Q: What is the target, and where does the antibody sit on it?

A: It is a bacterial DUF2283 domain-containing protein. The site consists mostly of strands, with hydrophobic side chains among charged ones. All structures and binding outcomes here are computed; none is measured.

Q: The target sequence is: MHTTYFDEDDILVIRLSDKPIVREVSQNWNTHISYAEDGSTVEVVLLEARANGAYPLDVQHARAA

The starting Fv, numbered sequentially along each chain, is: VH: QVQLKESGPGLVAPSQSLSITCTVSGFSFKTQRLHWVRQPPGKGLEWLGVIWIGGSTSYNSALMSRLSINRDNSKSQVFLKLNSLQTDDTAIYYCARLDFRVFGASDYWGQGTLVTVSA VL: DIQMTQSPASLSASVGETVTITCRASENVDDDLAWYQHKQGKSPQLLVYNADNLAEGVPSRFSGSGSGTQFSLKINSLQPEDFGSYYCQHYERYPDTFGGGTKLEIK

Computed backbone of the complex, before any changes:
Amino acid sequence: MHTTYFDEDDILVIRLSDKPIVREVSQNWNTHISYAEDGSTVEVVLLEARANGAYPLDVQHARAA
Amino acid sequence: QVQLKESGPGLVAPSQSLSITCTVSGFSFKTQRLHWVRQPPGKGLEWLGVIWIGGSTSYNSALMSRLSINRDNSKSQVFLKLNSLQTDDTAIYYCARLDFRVFGASDYWGQGTLVTVSA
Amino acid sequence: DIQMTQSPASLSASVGETVTITCRASENVDDDLAWYQHKQGKSPQLLVYNADNLAEGVPSRFSGSGSGTQFSLKINSLQPEDFGSYYCQHYERYPDTFGGGTKLEIK
């Protein structure tokens, strides 16, 4: 998993695999998800990441009970 | 001002390789996808392939054994290479931007460069 | 691969008329469809994306409609500058194939 924030453009890119992309789905104008042939997620692209609440990152580890 | 400009060899012999460079300006290239499209004489538009932000690609299945697309973000360039040229690879070659704000559509296109494959 | 069937292949109309061009996908593409205008000697220009959203700077006499497998581009009150070729393209799943095109000629 590799996450890149492009501060000049306010774009956050979360890459979950190295598989080739075969299709993309746009949830809305600022959220775009790409998929591999097997249906797994490859890349998530968030536009206006600060306004969308995705950046800055706040990662918390929630442990199982 | 958004601009894309293709630069190619013009005339190429069969069995050789084609290399075309798309140079872009007026936008943040490193966060954009681009694709290549060609138009053979008297025919419609044919999708060739796409390159994503991190360099991931997808290609036209009929051409994928001969085709590669690469990008150089530091030079704002995308490259098309097509090997083992045939005369039916003659076409105008376009690069085009796929801005996420217009989803998978291409909002800006280059002027196109004619490549003729002739013995 | 998803095939796009575009009709008519050619069309003649007078200035001021309304025309409709259709595009059919061989499988469901949701609303992942664009329309382009391509005049000879020029680059393609985006008219419509996501089936019915007008691209920036495109006159309101252009409109798109449809979803799934059936799509239309409508041009109201044709102007002399509207002649040229029109292409649909889906982007549901790669390859993002184009329709065969429609040549619009002004009478």
């Amino acid at each position: 998993m590799h996450t890149t924030y492009f501060d000049e453009d306010d774009i956050l890119v979360i890459r979950l695999s190295d598989k080739p992309i075969v299709r993309e789905v746009s949830q809305n104008w600022n959220t775009h998800i790409s998929y591999a042939e097997d249906g797994s997620t490859v890349e998530v692209v968030l536009l206006e990441a600060r306004a969308n609440g995705a950046y800055p990152l706040d990662v918390q580890h929630a442990r199982a009970a | 001002q958004v601009q894309l400009k293709e630069s190619g060899p013009g005339l190429v012999a069969p069995s050789q390789s084609l290399s075309i460079t798309c140079t872009v300006s007026g936008f943040s290239f490193k966060t954009q996808r681009l694709h290549w499209v060609r138009q053979p004489p008297g025919k419609g538009l044919e999708w060739l392939g796409v390159i994503w932000i991190g360099g991931s690609t997808s290609y036209n299945s009929a051409l994928m054994s001969r085709l590669s697309i690469n990008r150089d973000n530091s030079k704002s360039q995308v490259f098309l290479k097509l090997n083992s040229l045939q005369t039916d690879d003659t076409a105008i070659y376009y690069c085009a931007r796929l801005d996420f704000r217009v989803f998978g559509a291409s909002d800006y296109w280059g002027q196109g460069t004619l490549v003729t494959v002739s013995a | 691969d998803i095939q796009m069937t575009q009709s008519p292949a050619s069309l003649s109309a007078s200035v001021g008329e309304t025309v409709t061009i259709t595009c059919r996908a061989s499988e469901n593409v949701d609303d992942d469809l664009a329309w382009y205008q391509h005049k000879q000697g020029k680059s393609p220009q985006l008219l419509v994306y996501n089936a019915d959203n007008l691209a920036e700077g495109v006159p309101s006499r252009f409109s798109g409609s449809g979803s799934g497998t059936q799509f239309s581009l409508k041009i109201n009150s044709l102007q002399p500058e509207d002649f040229g070729s029109y292409y649909c393209q889906h982007y549901e799943r790669y390859p993002d194939t184009f329709g065969g095109g429609t040549k619009l000629e002004i009478k």

What does VL E92D do?

A: VL E92, in CDR-L3, only grazes target R23 and E24. The change is predicted to be neutral. Aspartate keeps the charge and the same marginal contacts, so the starting Fv remains the working design.

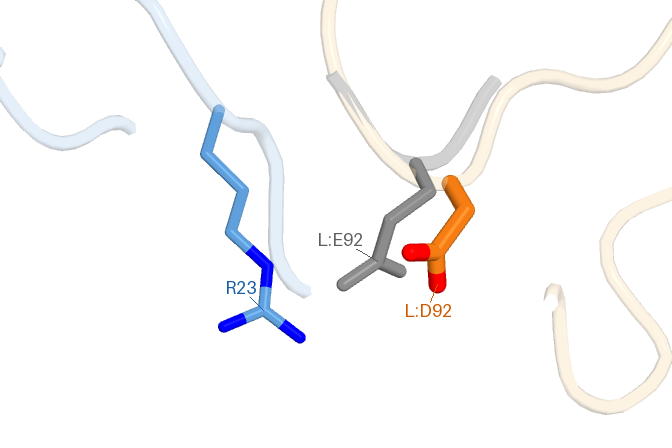
VL E92D beside target R23, with the old side chain gray, the new one orange and target residues blue. Only one of the repeated predictions is pictured each time, with dashes for its possible hydrogen bonds; the discussion ignores those that don't recur across predictions.

Q: What about VH F100L with VL E92K?

A: VH F100, in CDR-H3, rests against target H32, V45 and L47, and makes a backbone hydrogen bond to H32. VL E92 skims target R23 and E24. The pair is predicted to be deleterious, and no reliable pose emerges. Losing the ring or reversing the charge could be responsible.

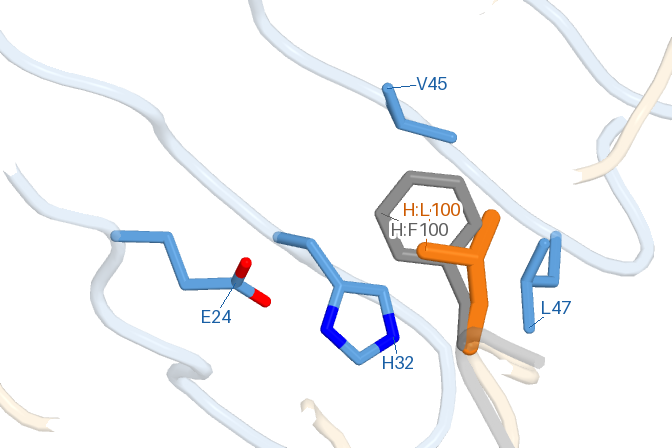
VH F100L, overlaid on the earlier pose, with target E24, H32, V45 and L47.

Q: And VH S56L with VH S58A?

A: In CDR-H2, S56 hydrogen-bonds to target R15 and touches I21, which VH S58 just reaches. This mutant is predicted to be neutral and is not kept. Leucine lies against target R15, D18 and I21, perhaps offsetting the lost hydrogen bond, while alanine stays peripheral.

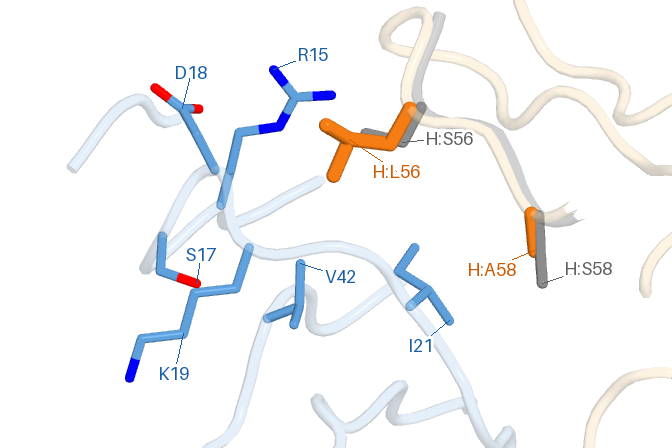
VH S56L and S58A near target R15, D18 and I21.

Q: How does VH R33H with VH S58Q fare?

A: VH R33, in CDR-H1, forms a salt bridge with target E24, while VH S58 brushes target I21. Together the changes are predicted to be deleterious, leaving the pose uncertain. Histidine, shorter and mostly uncharged, probably cannot keep the bridge, though glutamine may contribute.

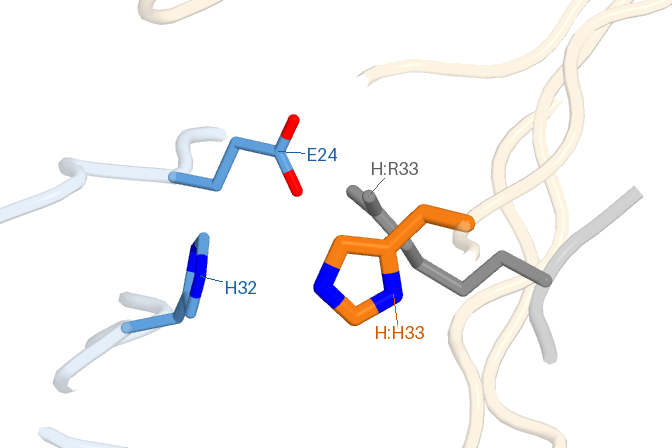
VH R33H with target E24 and H32.

Q: What happens with VH F100P?

A: The phenylalanine covers target H32, V45 and L47. Proline is predicted to be deleterious, with no dependable placement of the Fv. It lacks the aromatic surface and restricts the backbone, either of which may matter.

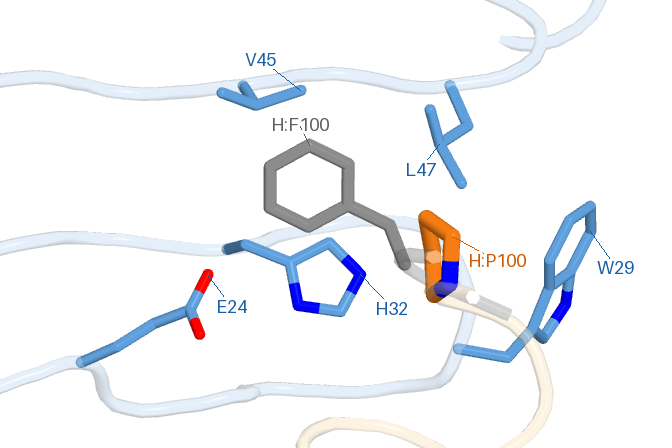
VH F100P with target W29, H32, V45 and L47.

Q: And VH I53D?

A: This CDR-H2 isoleucine sits against target F6 and V13. The mutant is predicted to be deleterious and has no trustworthy pose. Burying a carboxylate against hydrophobic side chains is probably costly.

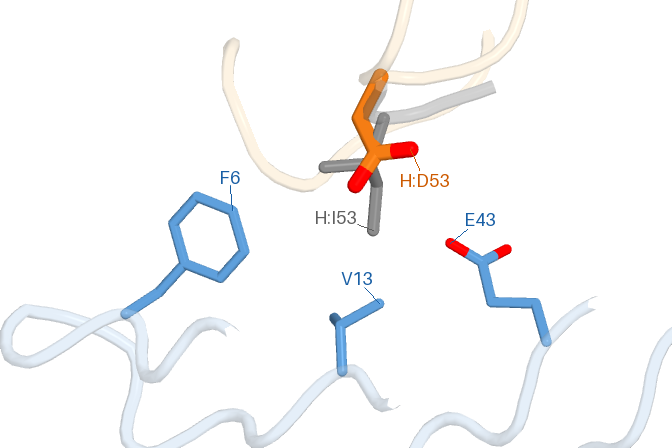
VH I53D with target F6, V13 and E43.

Q: What does VH K30F do?

A: The lysine, in CDR-H1, leans on target F6. The change is predicted to be strongly beneficial, and this mutant becomes the working design. Phenylalanine itself only grazes target D9, so its own contacts do not explain the gain. The benefit may be indirect: VH W52 gains target H32 and I33, and VH S56 gains target E43, although VH T31 loses its contact with target F6 and its hydrogen bond to D9.

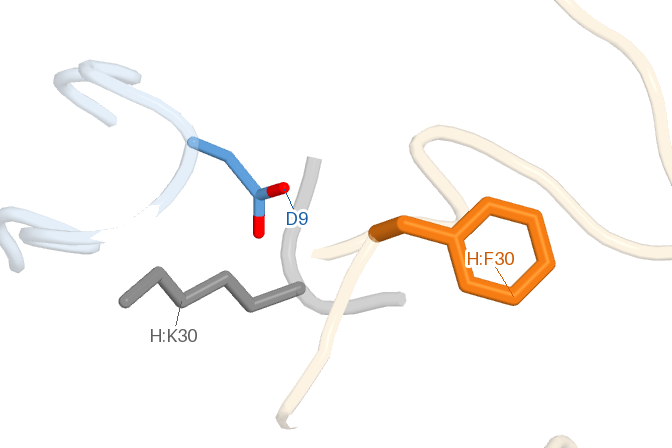
VH K30F near target D9, with the old binder overlaid on the new pose.

Q: What about VH F100L alone?

A: VH F100 now contacts target H32 and V45. Leucine is predicted to be strongly deleterious, and the pose becomes unreliable. Hydrophobicity alone seems insufficient; a flat ring may fit better against the target histidine.

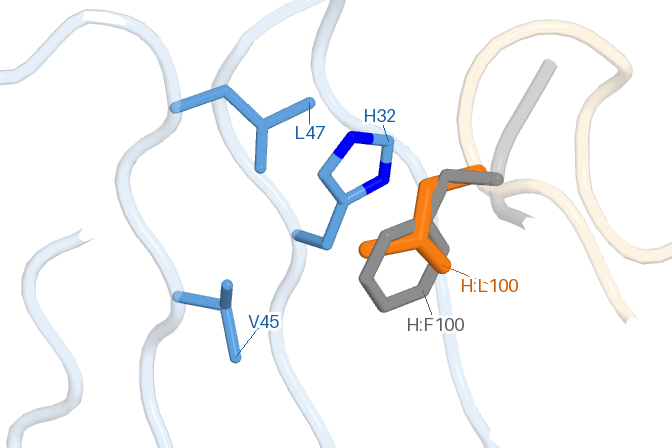
VH F100L with target H32, V45 and L47.

Q: And VH I53L?

A: The isoleucine touches target F6, V13 and V45, with a backbone hydrogen bond to E43. This swap is predicted to be neutral and is not carried forward. Leucine keeps all of these except F6, suggesting that hydrophobic character matters more here than exact shape.

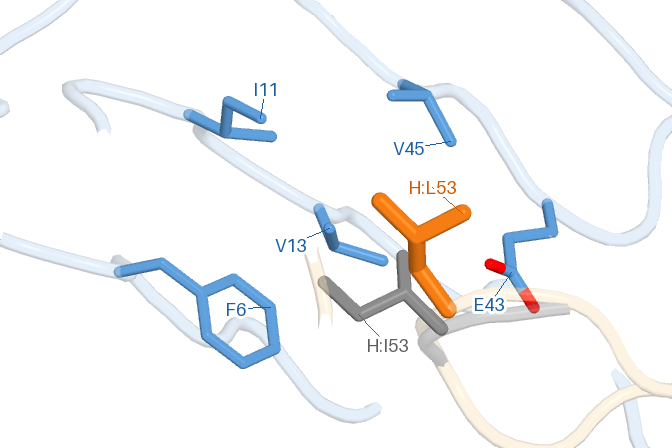
VH I53L with target F6, V13, E43 and V45.

Q: How about VH F29V with VL D96Y?

A: VH F29, in CDR-H1, hardly reaches target D9, and VL D96, in CDR-L3, has no consistent target contact. The combination is predicted to be strongly deleterious. Valine makes no lasting contact, tyrosine skims target E24, and VH W52 loses target H32. These small differences explain little; either original residue might support its loop's shape.

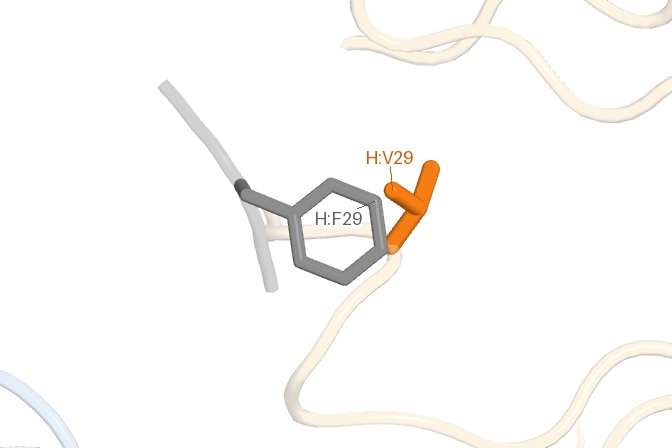
VH F29V, with the old binder overlaid on the new pose.

Q: What does VH G54L do?

A: This CDR-H2 glycine makes backbone hydrogen bonds to target R15 and E43. Replacing it is predicted to be deleterious. Leucine keeps both bonds and adds packing against target V13, R15 and E43, but VH W52 loses target H32 and I33, and VH S58 loses target I21. The added bulk may displace its neighbours.

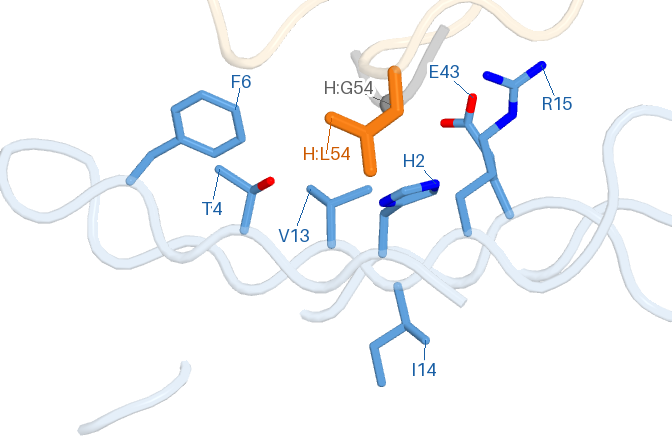
VH G54L with target V13, R15 and E43.

Q: And VH S56T?

A: The serine now hydrogen-bonds to target R15 and E43 and nestles against I21 and E43. Threonine is predicted to be strongly deleterious, yielding no credible pose. Since leucine is tolerated in the earlier paired mutant, the problem may be branching next to the backbone, or a tighter fit in this working design.

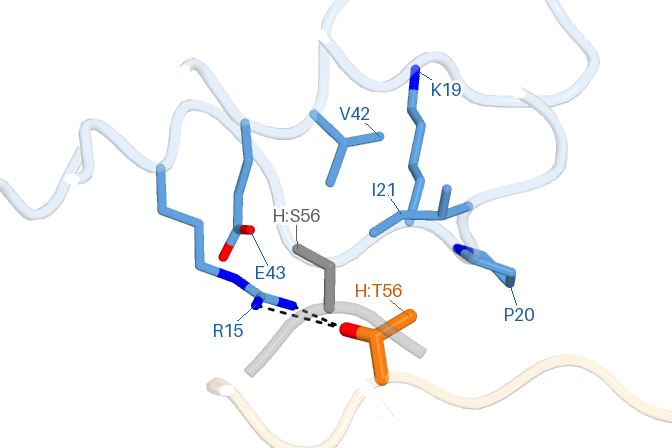
VH S56T with target R15, I21 and E43.

Q: What about VH W52Y?

A: The tryptophan, in CDR-H2, spans target I21, E24, H32, I33, S34, E43 and V45. The change is predicted to be strongly deleterious. Tyrosine retains I21 and S34 and hydrogen-bonds to E24, but VH G54 and S56 lose their hydrogen bonds to target E43. The loop's release of that glutamate is a plausible cause.

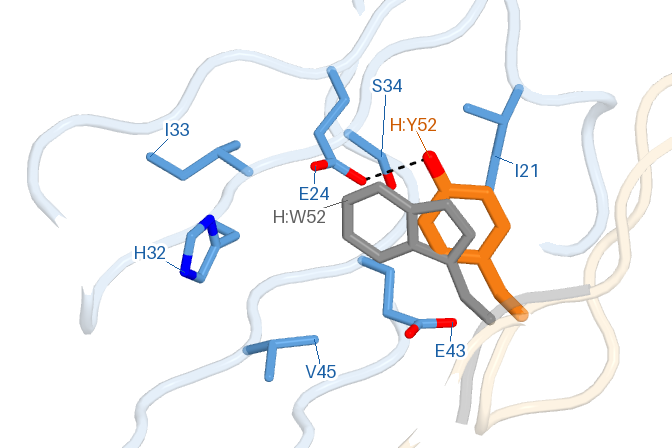
VH W52Y with target I21, E24, S34 and E43.

Q: How does VH F30P with VH W52R fare?

A: VH F30 grazes target D9, while VH W52 has its broad footprint, including target I21, E24 and E43. The pair is predicted to be beneficial and becomes the working design. In a shifted pose, proline rests on target D9, and arginine touches I21 and E24 and forms a salt bridge with E43. VH I53 leaves target F6 and V13 and gains I11, while VH R33 adds a hydrogen bond to target S26. A positive charge plausibly suits the nearby glutamates, but neither change can be credited alone.

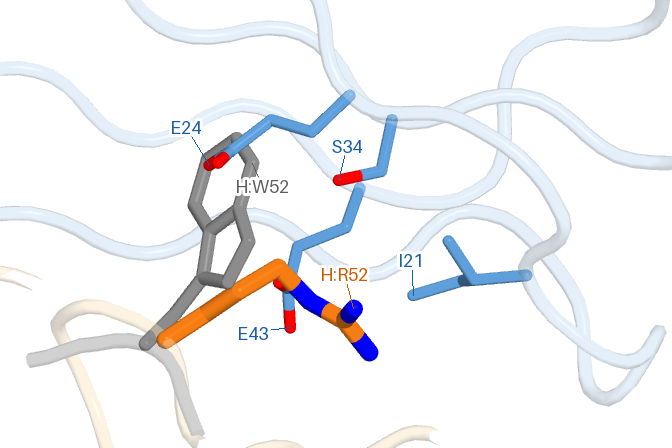
VH W52R with target I21, E24, S34 and E43, the old binder overlaid on the new pose.

Q: What about VH I53L with VH F100L?

A: VH I53 now meets target I11, H32, V45 and L47, and VH F100 meets target N28 and W29. This mutant is predicted to be strongly deleterious. The pose moves, putting VH L53 on target F6 and VH L100 on target H32 and L47. The single mutants point toward F100L as the cause, though they come from a different pose.

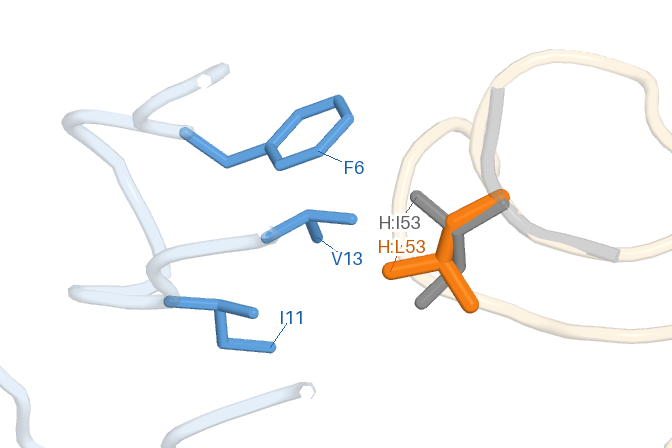
VH I53L with target F6, I11 and V13, the old binder overlaid on the new pose.

Q: And VH R52L with VH F100Y?

A: The arginine pairs with target E43 and touches I21 and E24; the phenylalanine lies against target N28 and W29. Changing both is predicted to be deleterious. Leucine keeps the packing without the salt bridge, while tyrosine hydrogen-bonds to target E24 and contacts H32, V45 and L47. VL D32 also loses its bridge to target R23. Lost charge pairing may outweigh the new contacts.

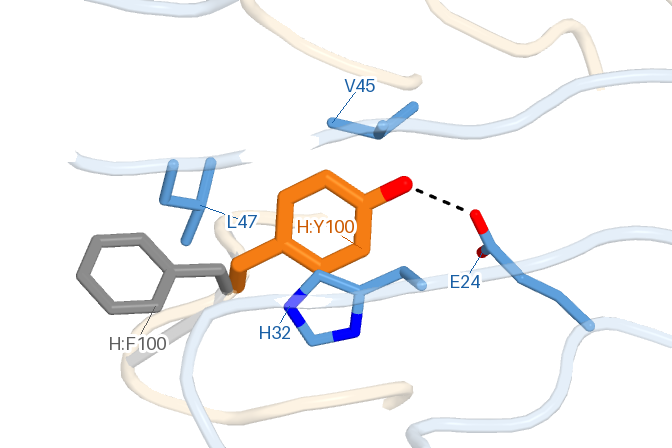
VH F100Y with target E24, H32, V45 and L47, the old binder overlaid on the new pose.

Q: What does VH S58V with VL R93G do?

A: VH S58 hydrogen-bonds to the backbone of target I21, and VL R93, in CDR-L3, lies against target V22. The result is predicted to be deleterious. The pose shifts, with valine only brushing I21 and glycine scarcely reaching V22 and R23. Removing either the hydroxyl or the arginine's packing could explain it.

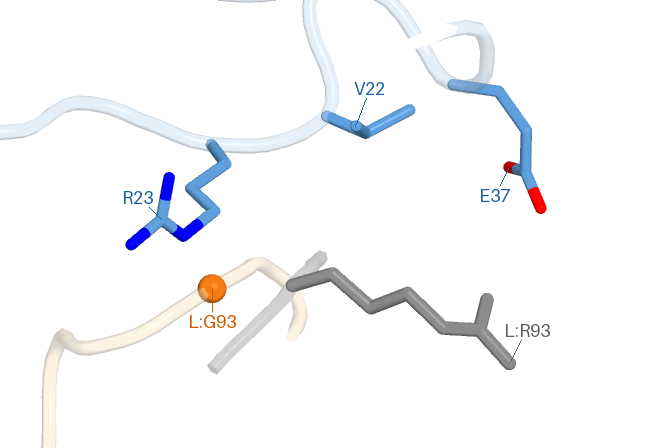
VL R93G with target V22, R23 and E37.

Q: Which design comes out best overall?

A: The one carrying VH K30P, reached through K30F, and VH W52R. It is predicted to be far better than the start, with moderate confidence in the modelled interface.

Its sequence is: VH: QVQLKESGPGLVAPSQSLSITCTVSGFSFPTQRLHWVRQPPGKGLEWLGVIRIGGSTSYNSALMSRLSINRDNSKSQVFLKLNSLQTDDTAIYYCARLDFRVFGASDYWGQGTLVTVSA VL: DIQMTQSPASLSASVGETVTITCRASENVDDDLAWYQHKQGKSPQLLVYNADNLAEGVPSRFSGSGSGTQFSLKINSLQPEDFGSYYCQHYERYPDTFGGGTKLEIK

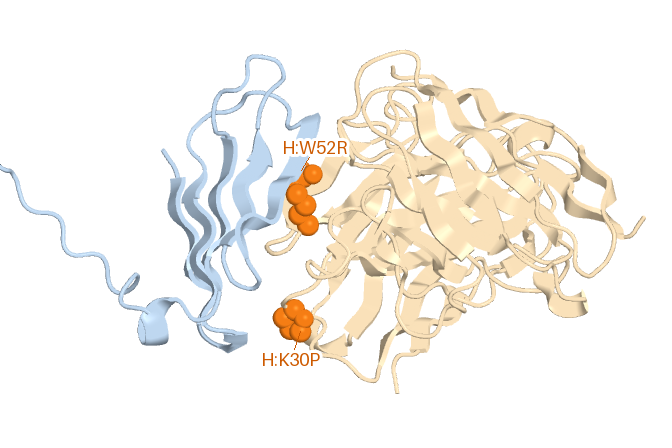
The final complex, target pale blue and binder pale orange, with VH P30 and R52 as orange spheres.

Q: What does this target want from a binder?

A: The predictions favor complementary charges: VH R33 and R52 against target E24 and E43, and VL D32 and E92 against target R23. They favor a hydrophobic side chain at VH 53 for target I11, V45 and L47, and phenylalanine at VH 100. Serines at VH 56 and 58 supply hydrogen bonds, and VL Y94 pairs its backbone with that of target V22. At VH 30, they favor phenylalanine over lysine, or proline when combined with VH R52.

They disfavor aspartate at VH 53, leucine or proline at VH 100, and leucine in place of VH G54. Even the conservative-looking VH W52Y and S56T carry large predicted costs where CDR-H2 meets target E43.